The target was a DUF1659 domain-containing protein from Sphingomonadales.

Target sequence: MSELSFKIGAFNAETRAVSVTFTSGEIVHKRDVNAVLKADGSYDKTATKARVEEVAMGVAHKIDAGVITAAPADPAPSDD

Starting nanobody binder, numbered sequentially along the chain: EVQLVESGGGLVQAGGSLRLSCVASGITISNRPMAWYRQPPGNERDWVATIVRSWILPADSVKGRFTVSRDNAKNTLYLQMNSLEPEDTATYYCWDYTLKIWGQGTLVTVSS

Here is the predicted structure of the unmutated complex.
């Protein structure tokens, strides 16, 4: 299957990250992604979603390269 | 000069289907990361779906209803829209992530 979707979980204020689950068929890949913050330091949901969209393109590439597979879930550290 | 030109918009009934085209000139689109965005009347531009190589990344609001494809021979990106809803009414734009350029847009109106 050549469709990848993602679901953004809760913002963690201590780590300044959101948890993200990427799904493509039987592949389930979880990682944290650094959130985007507004000038006042509050969570910017829209900008963070845009960052996750960019991360998703990289995840798709890693699936093609065989780096990410349908093995049991392996929550890798995320960094953008 | 590089250009993206959208077409195929129009008036369609709810539940209907429509296919939009984005013809590129000045670049070859194969494998490029590209996207469709839309701007509903009076609202900000929203992400619709991204294609990179053969991968499609749809927004939740359109997943299962819209799909993206490209015809490399025609240098054209497509957005196939099915099960259209009035909320899909917007001007639809093609976007190239590498050059950061937009097309002019094509208007889709979905009547109830």
């Amino acid at each position: 299957m050549s469709e990848l979707s993602f679901k953004i979980g809760a913002f963690n204020a201590e780590t300044r990250a959101v948890s993200v689950t990427f799904t493509s068929g039987e592949i389930v890949h979880k990682r944290d992604v650094n959130a985007v913050l507004k000038a006042d330091g509050s969570y910017d949901k829209t900008a963070t979603k845009a960052r996750v969209e960019e991360v998703a393109m990289g995840v798709a590439h890693k699936i093609d390269a065989g780096v990410i597979t349908a093995a049991p879930a392996d929550p890798a550290p995320s960094d953008d | 000069e590089v250009q993206l030109v959208e077409s195929g918009g129009g008036l369609v009934q709810a539940g209907g289907s429509l296919r939009l085209s984005c013809v590129a000139s000045g670049i070859t689109i194969s494998n490029r990361p590209m996207a469709w965005y839309r701007q509903p009347p009076g609202n900000e531009r929203d992400w619709v779906a991204t294609i990179v190589r053969s991968w499609i990344l749809p927004a939740d609001s359109v997943k299962g209803r819209f799909t993206v494809s490209r015809d490399n021979a025609k240098n054209t990106l497509y957005l196939q829209m099915n099960s259209l809803e009035p909320e899909d009414t917007a001007t639809y734009y093609c976007w190239d992530y590498t050059l950061k350029i937009w097309g002019q847009g094509t208007l889709v109106t979905v009547s109830s």

All structures and effects described here were computed rather than measured, and remain plausible but untested predictions.

## Mutant 1: positions 33 and 97

P33G/Y97D was predicted to weaken binding relative to the starting design. Both binder residues had faced the target's helical Met57: Pro33 in CDR1 grazed it, and Tyr97 in CDR3 packed against it. The mutant had no reliable docked structure. Replacing an aromatic ring with a short carboxylate beside methionine may have been costly, although a more flexible CDR1 could also have contributed.

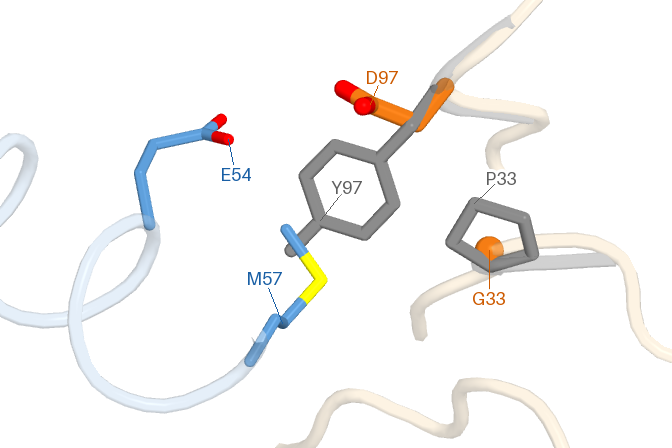
P33G/Y97D overlaid on the earlier pose near target Glu54 and Met57, with old side chains in gray, new ones in orange and target residues in blue. The close-ups each come from a single predicted structure, whose polar contacts are dashed; some don't hold up in repeat predictions, and the text doesn't count them.

## Mutant 2: positions 54 and 56

The CDR2 pair S54G/I56L was predicted to strengthen binding, and became the running best. Binder Ser54 had only brushed target Ser2, whereas Gly54 formed a backbone hydrogen bond with it. Leu56 kept the backbone bonds that Ile56 had made to target Ser2 and Leu4, and added packing against Met1. The binder's Arg53 stopped packing against target His61. A closer fit to the target's N-terminal segment may have outweighed that loss, but neither mutation could be credited separately.

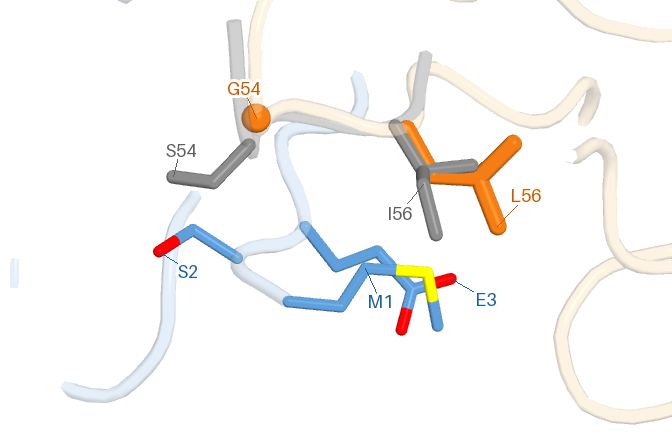
S54G/I56L beside target Met1, Ser2 and Glu3.

## Mutant 3: positions 54 and 97

G54P/Y97R was predicted to weaken binding sharply. In the running best, binder Gly54 bonded to the backbone of target Ser2, while Tyr97 hydrogen-bonded to target Glu53 and packed against Met57. The mutant could not be placed with confidence. Proline restricts the backbone and lacks an amide hydrogen, and arginine lacks tyrosine's ring, so either might have disrupted the fit.

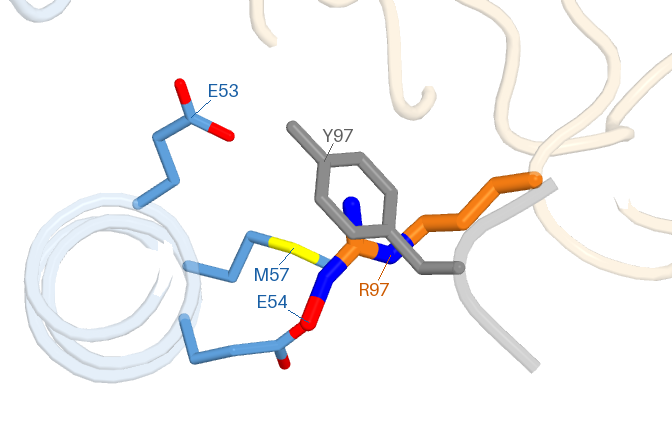
Y97R near target Glu53, Glu54 and Met57.

## Mutant 4: positions 54 and 57

With G54S/L57M, predicted binding was essentially unchanged, and the running best was retained. The restored binder Ser54 kept the backbone bond to target Ser2, showing that this bond did not require glycine. The methionine introduced into CDR2 packed against target Leu4 and Ala56, as leucine had, and also reached the target's own Met57. Binder Thr50 lost its contact with that residue, so the gain and loss may have canceled.

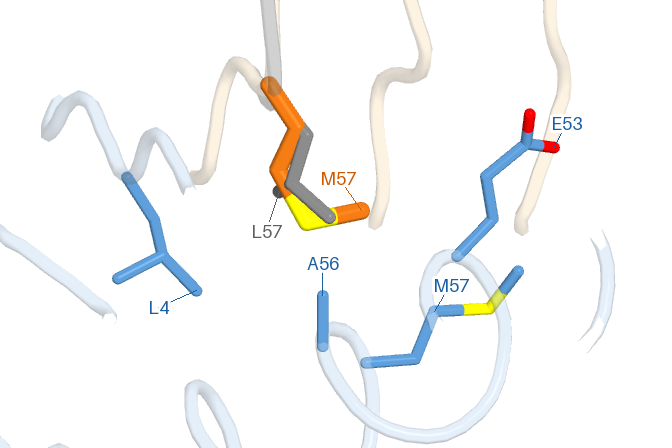
L57M among target Leu4, Glu53, Ala56 and Met57.

## Mutant 5: positions 54 and 57

A large weakening of binding was predicted for G54T/L57F. Binder Gly54 had lain against the backbone of target Ser2, and Leu57 against target Leu4 and Ala56; no dependable arrangement emerged for their replacements. Threonine's branch may have strained the loop, or the rigid phenyl ring may have been too bulky for a site that accepted flexible methionine.

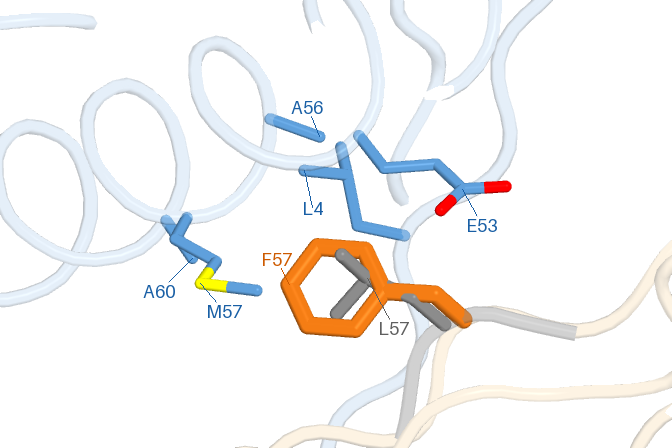
L57F with target Leu4, Ala56, Met57 and Ala60.

## Mutant 6: position 33

P33L alone was predicted to weaken binding greatly. Binder Pro33 had made only glancing contact with target Met57, yet leucine left the complex without a well-defined structure. So small a contact did not explain so large an effect. Leucine may have crowded the site or altered the shape of CDR1.

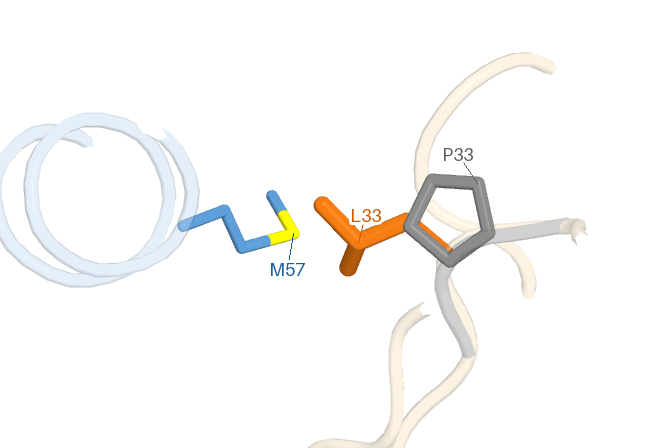
P33L superimposed on the earlier pose beside target Met57.

## Mutant 7: position 52

V52D was predicted to weaken binding severely. The binder's Val52 had packed against target Met57, and with aspartate no trustworthy complex was obtained. A carboxylate is costly to strip of water and gains little from a methionine side chain, which probably made it a poor substitute at this CDR2 position.

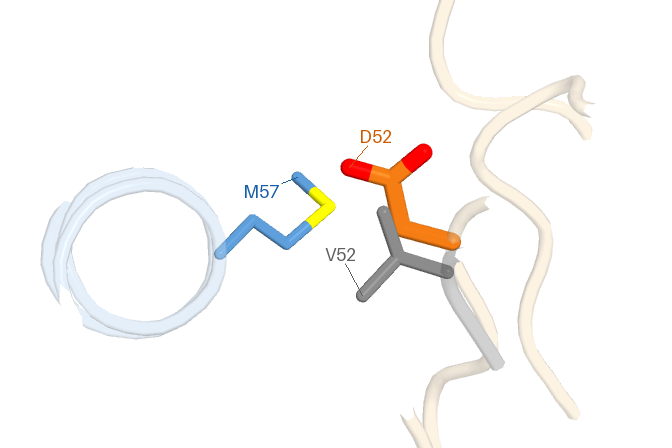
V52D on the earlier pose, next to target Met57.

## Mutant 8: positions 57 and 97

For L57A/Y97W, the prediction was much weaker binding. Binder Leu57 had covered target Leu4 and Ala56, and Tyr97 had engaged target Glu53 and Met57. The mutant's placement was uncertain. Alanine would leave much of the leucine's space empty, while tryptophan would add bulk and remove the hydroxyl, so both were plausible causes.

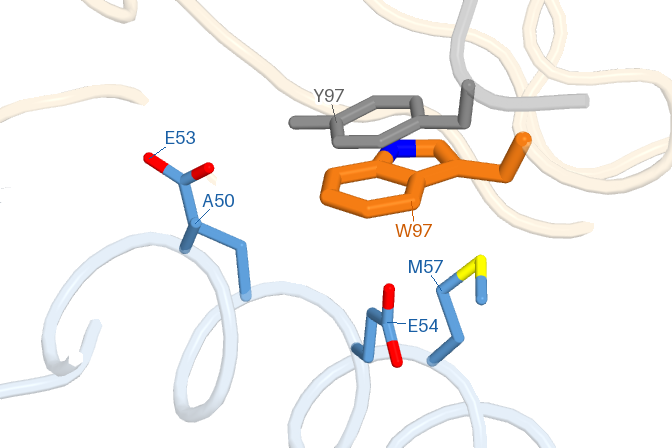
Y97W near target Ala50, Glu53, Glu54 and Met57.

## Mutant 9: positions 56 and 97

L56G/Y97F was predicted to weaken binding substantially. Binder Leu56 had packed against target Met1 and paired with the backbone of Ser2 and Leu4, while Tyr97 had bonded to target Glu53. No convincing docked structure remained. Glycine can make backbone bonds, but its flexibility may have loosened the pairing. Phenylalanine kept a ring suited to target Met57 but had no hydroxyl for Glu53.

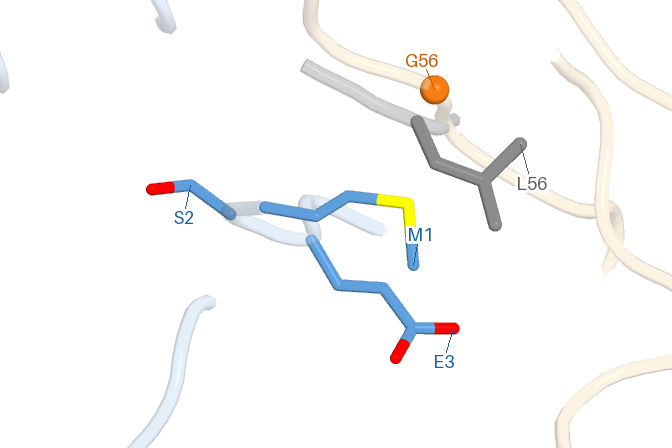
L56G overlaid on the earlier pose with target Met1, Ser2 and Glu3.

## Mutant 10: positions 52 and 97

Binding was predicted to weaken with V52I/Y97K. Although larger than valine, binder Ile52 only skimmed target Met57. Lys97 made no persistent target contact, giving up both tyrosine's packing against Met57 and its bond to Glu53. Binder Thr50 also lost Met57, while Leu56 gained a contact with target Glu3. The thinner cover over the methionine probably mattered, and a positive charge near Glu53 did not secure a salt bridge.

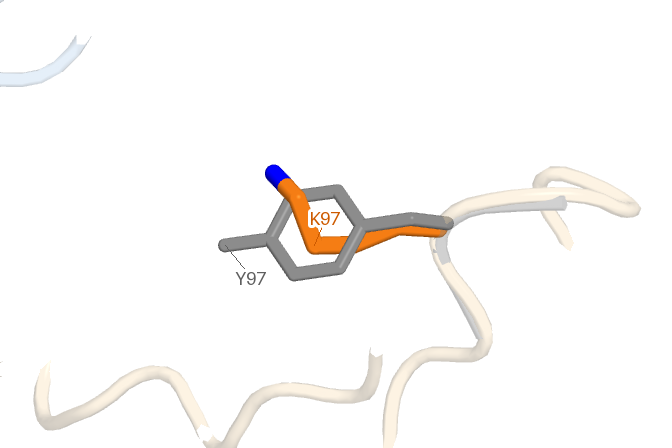
Y97K, with the earlier binder overlaid on the new pose and no target residue near enough to draw.

## Mutant 11: position 55

W55S was predicted to weaken binding drastically. Trp55 in CDR2 had the broadest footprint of any binder residue. It packed against target Ser2, Glu3 and Leu4 near the N-terminus, Ser24 in a strand, and Ala60, Ile63 and Asp64 in a helix, and also hydrogen-bonded to Asp64. Serine yielded no reliable complex, presumably because it was far too small to span these elements.

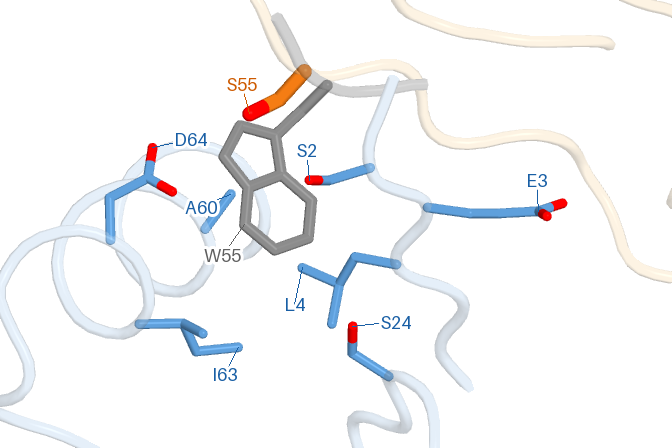
W55S on the earlier pose, amid target Leu4, Ser24, Ala60, Ile63 and Asp64.

## Mutant 12: position 55

W55Q was likewise predicted to weaken binding greatly. Glutamine could in principle replace the hydrogen bond from binder Trp55 to target Asp64, but the mutant found no well-supported position on the target. Together with the serine result, this suggested that the site needed the indole's broad surface against target Leu4, Ala60 and Ile63, and that a donor alone was insufficient.

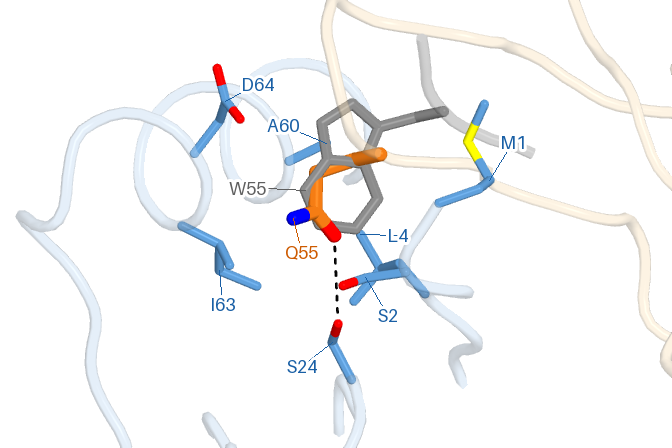
W55Q among target Leu4, Ser24, Ala60, Ile63 and Asp64.

## Mutant 13: positions 54 and 57

G54T/L57V was predicted to weaken binding by a wide margin. Neither binder Gly54's bond to target Ser2 nor Leu57's packing against target Leu4 and Ala56 could be followed into the mutant, whose docking was uncertain. Valine may have been too short. However, this mutant shared Thr54 with mutant 5, so threonine could have accounted for both results.

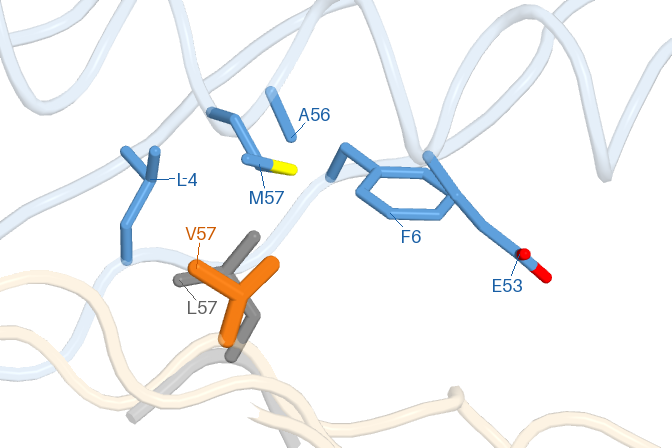
L57V beside target Leu4, Phe6, Ala56 and Met57.

## Mutant 14: positions 33 and 52

P33N/V52T was predicted to strengthen binding, and both mutations joined the running best. Binder Asn33 packed against target Met57, which proline had merely grazed, and Thr52 preserved valine's contact with the same residue. Threonine closely matches valine in shape and, unlike aspartate, is uncharged. Compact, neutral side chains therefore seemed to suit the methionine's surroundings even when polar, although the two contributions were not separated.

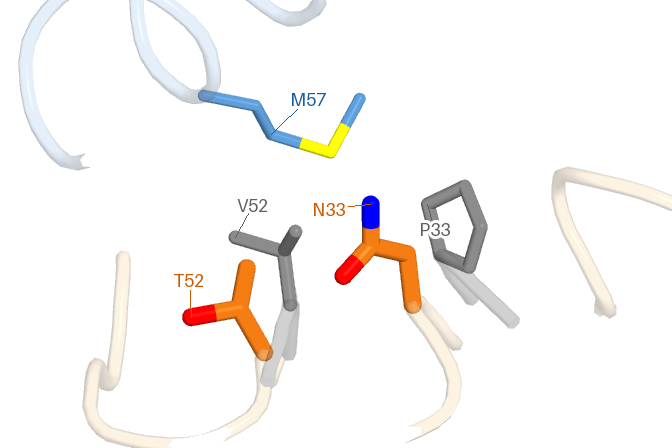
P33N/V52T beside target Met57.

## Mutant 15: position 57

The single mutation L57I was predicted to strengthen binding and was carried forward. In the running best, binder Leu57 had touched target Leu4, Ala56 and Met57. Isoleucine kept these contacts and also reached Phe6 on the target's strand. Since the two side chains are isomers, the gain probably came from shape, with the shifted branch fitting better between strand and helix.

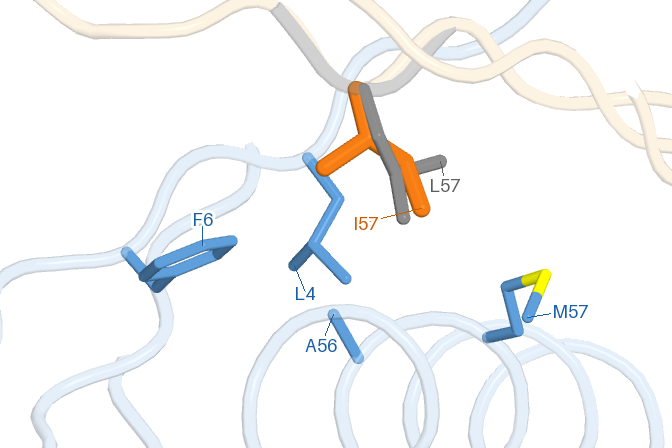
L57I among target Leu4, Phe6, Ala56 and Met57.

## Mutant 16: positions 33 and 56

Much weaker binding was predicted for N33R/L56I. Binder Arg33 still packed against target Met57. Ile56 retained the backbone bonds to target Ser2 and Leu4 and touched Met1, which Leu56 no longer did in the running best. These contacts did not explain the decline. Isoleucine had been tolerated in the starting design, casting some suspicion on the long, charged arginine.

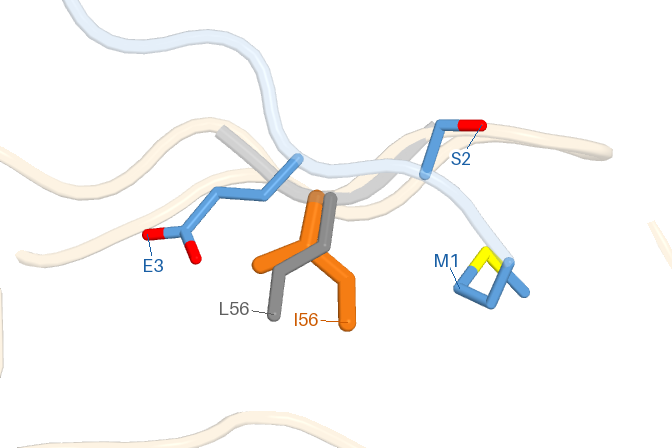
L56I beside target Met1, Ser2 and Glu3.

## Mutant 17: position 97

On its own, Y97L was predicted to weaken binding markedly. Binder Leu97 still packed against target Met57 but could not make tyrosine's hydrogen bond to Glu53. Binder Thr50 and Thr52 also lost their contacts with Met57. Hydrophobic contact alone thus appeared insufficient, and tyrosine may have helped hold the neighboring binder surface against the helix.

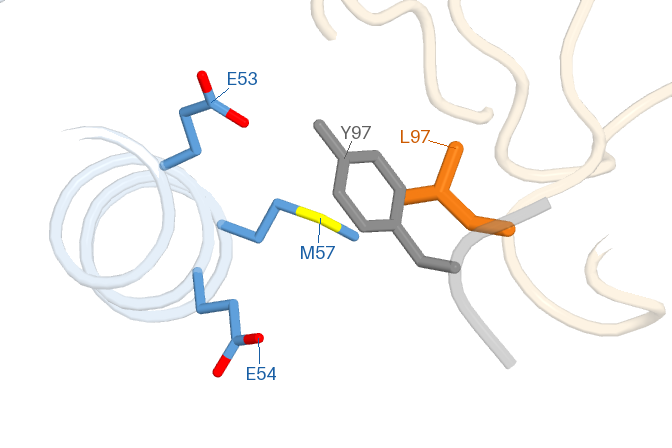
Y97L near target Glu53, Glu54 and Met57.

## Mutant 18: positions 33 and 57

N33E/I57Q was predicted to weaken binding steeply. Binder Asn33 had rested on target Met57, and Ile57 had contacted target Leu4, Phe6, Ala56 and Met57. The mutant had no credible docked structure. Putting a charge beside the methionine or an amide into the nonpolar cluster could each have been responsible.

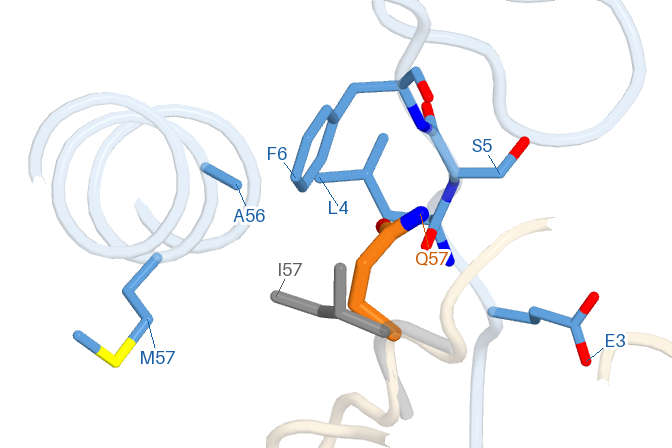
I57Q superimposed on the earlier pose among target Leu4, Phe6, Ala56 and Met57.

## What the predictions favored

The best design overall was mutant 15, carrying P33N/V52T/S54G/I56L/L57I. It was predicted to bind far more strongly than the starting nanobody, with a confidently modelled interface.

Final sequence: EVQLVESGGGLVQAGGSLRLSCVASGITISNRNMAWYRQPPGNERDWVATITRGWLIPADSVKGRFTVSRDNAKNTLYLQMNSLEPEDTATYYCWDYTLKIWGQGTLVTVSS

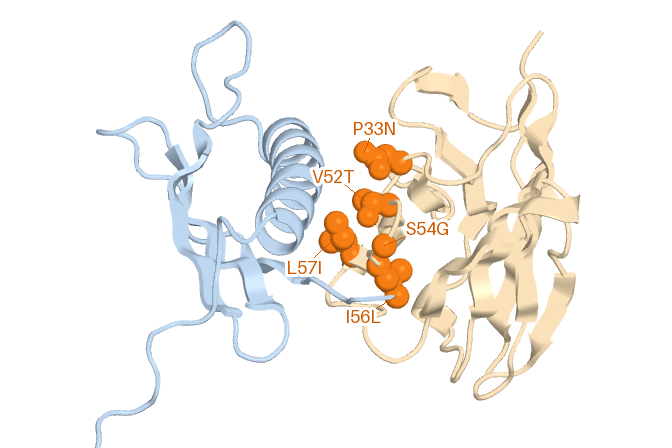
The final complex, with the target in pale blue, the binder in pale orange and side chains that differ from the start as orange spheres.

The predictions favored a CDR2 that paired with the target's N-terminal backbone while filling the adjacent nonpolar surface. Binder Gly54 and Leu56 supplied the backbone bonds to target Ser2 and Leu4. Glycine or serine at binder position 54, and leucine or isoleucine at 56, could maintain them. Position 55 called for tryptophan, which bridged target Leu4, Ala60 and Ile63 and bonded to Asp64. Position 57 suited an aliphatic side chain of about leucine's size, preferably isoleucine, which reached target Phe6.

The other focus was target Met57, surrounded by binder Asn33, Thr50, Thr52, Ile57 and Tyr97. Compact, uncharged residues were favored at positions 33 and 52. Position 97 preferred tyrosine, with a ring for the methionine and a hydroxyl for target Glu53, and no mutant that replaced it matched the running best.

Further contacts appeared in the final model, though none was tested by mutation. Binder Trp47 packed against target Phe6, Lys49 and Glu53, while binder Tyr37 and Lys63 hydrogen-bonded to target Glu53 and Ser5, respectively. Binder Asp46, Asp60 and Lys100 formed salt bridges with target Lys49, Lys7 and Glu54, in that order.

The clearest changes to avoid in the binder, each predicted to weaken binding on its own, were serine or glutamine at 55, aspartate at 52, and leucine at 33 or 97. With less certainty, because they came only in pairs, the predictions also disfavored proline or threonine at 54, glycine at 56, charged residues at 33 or 97, and small, aromatic or polar side chains at 57.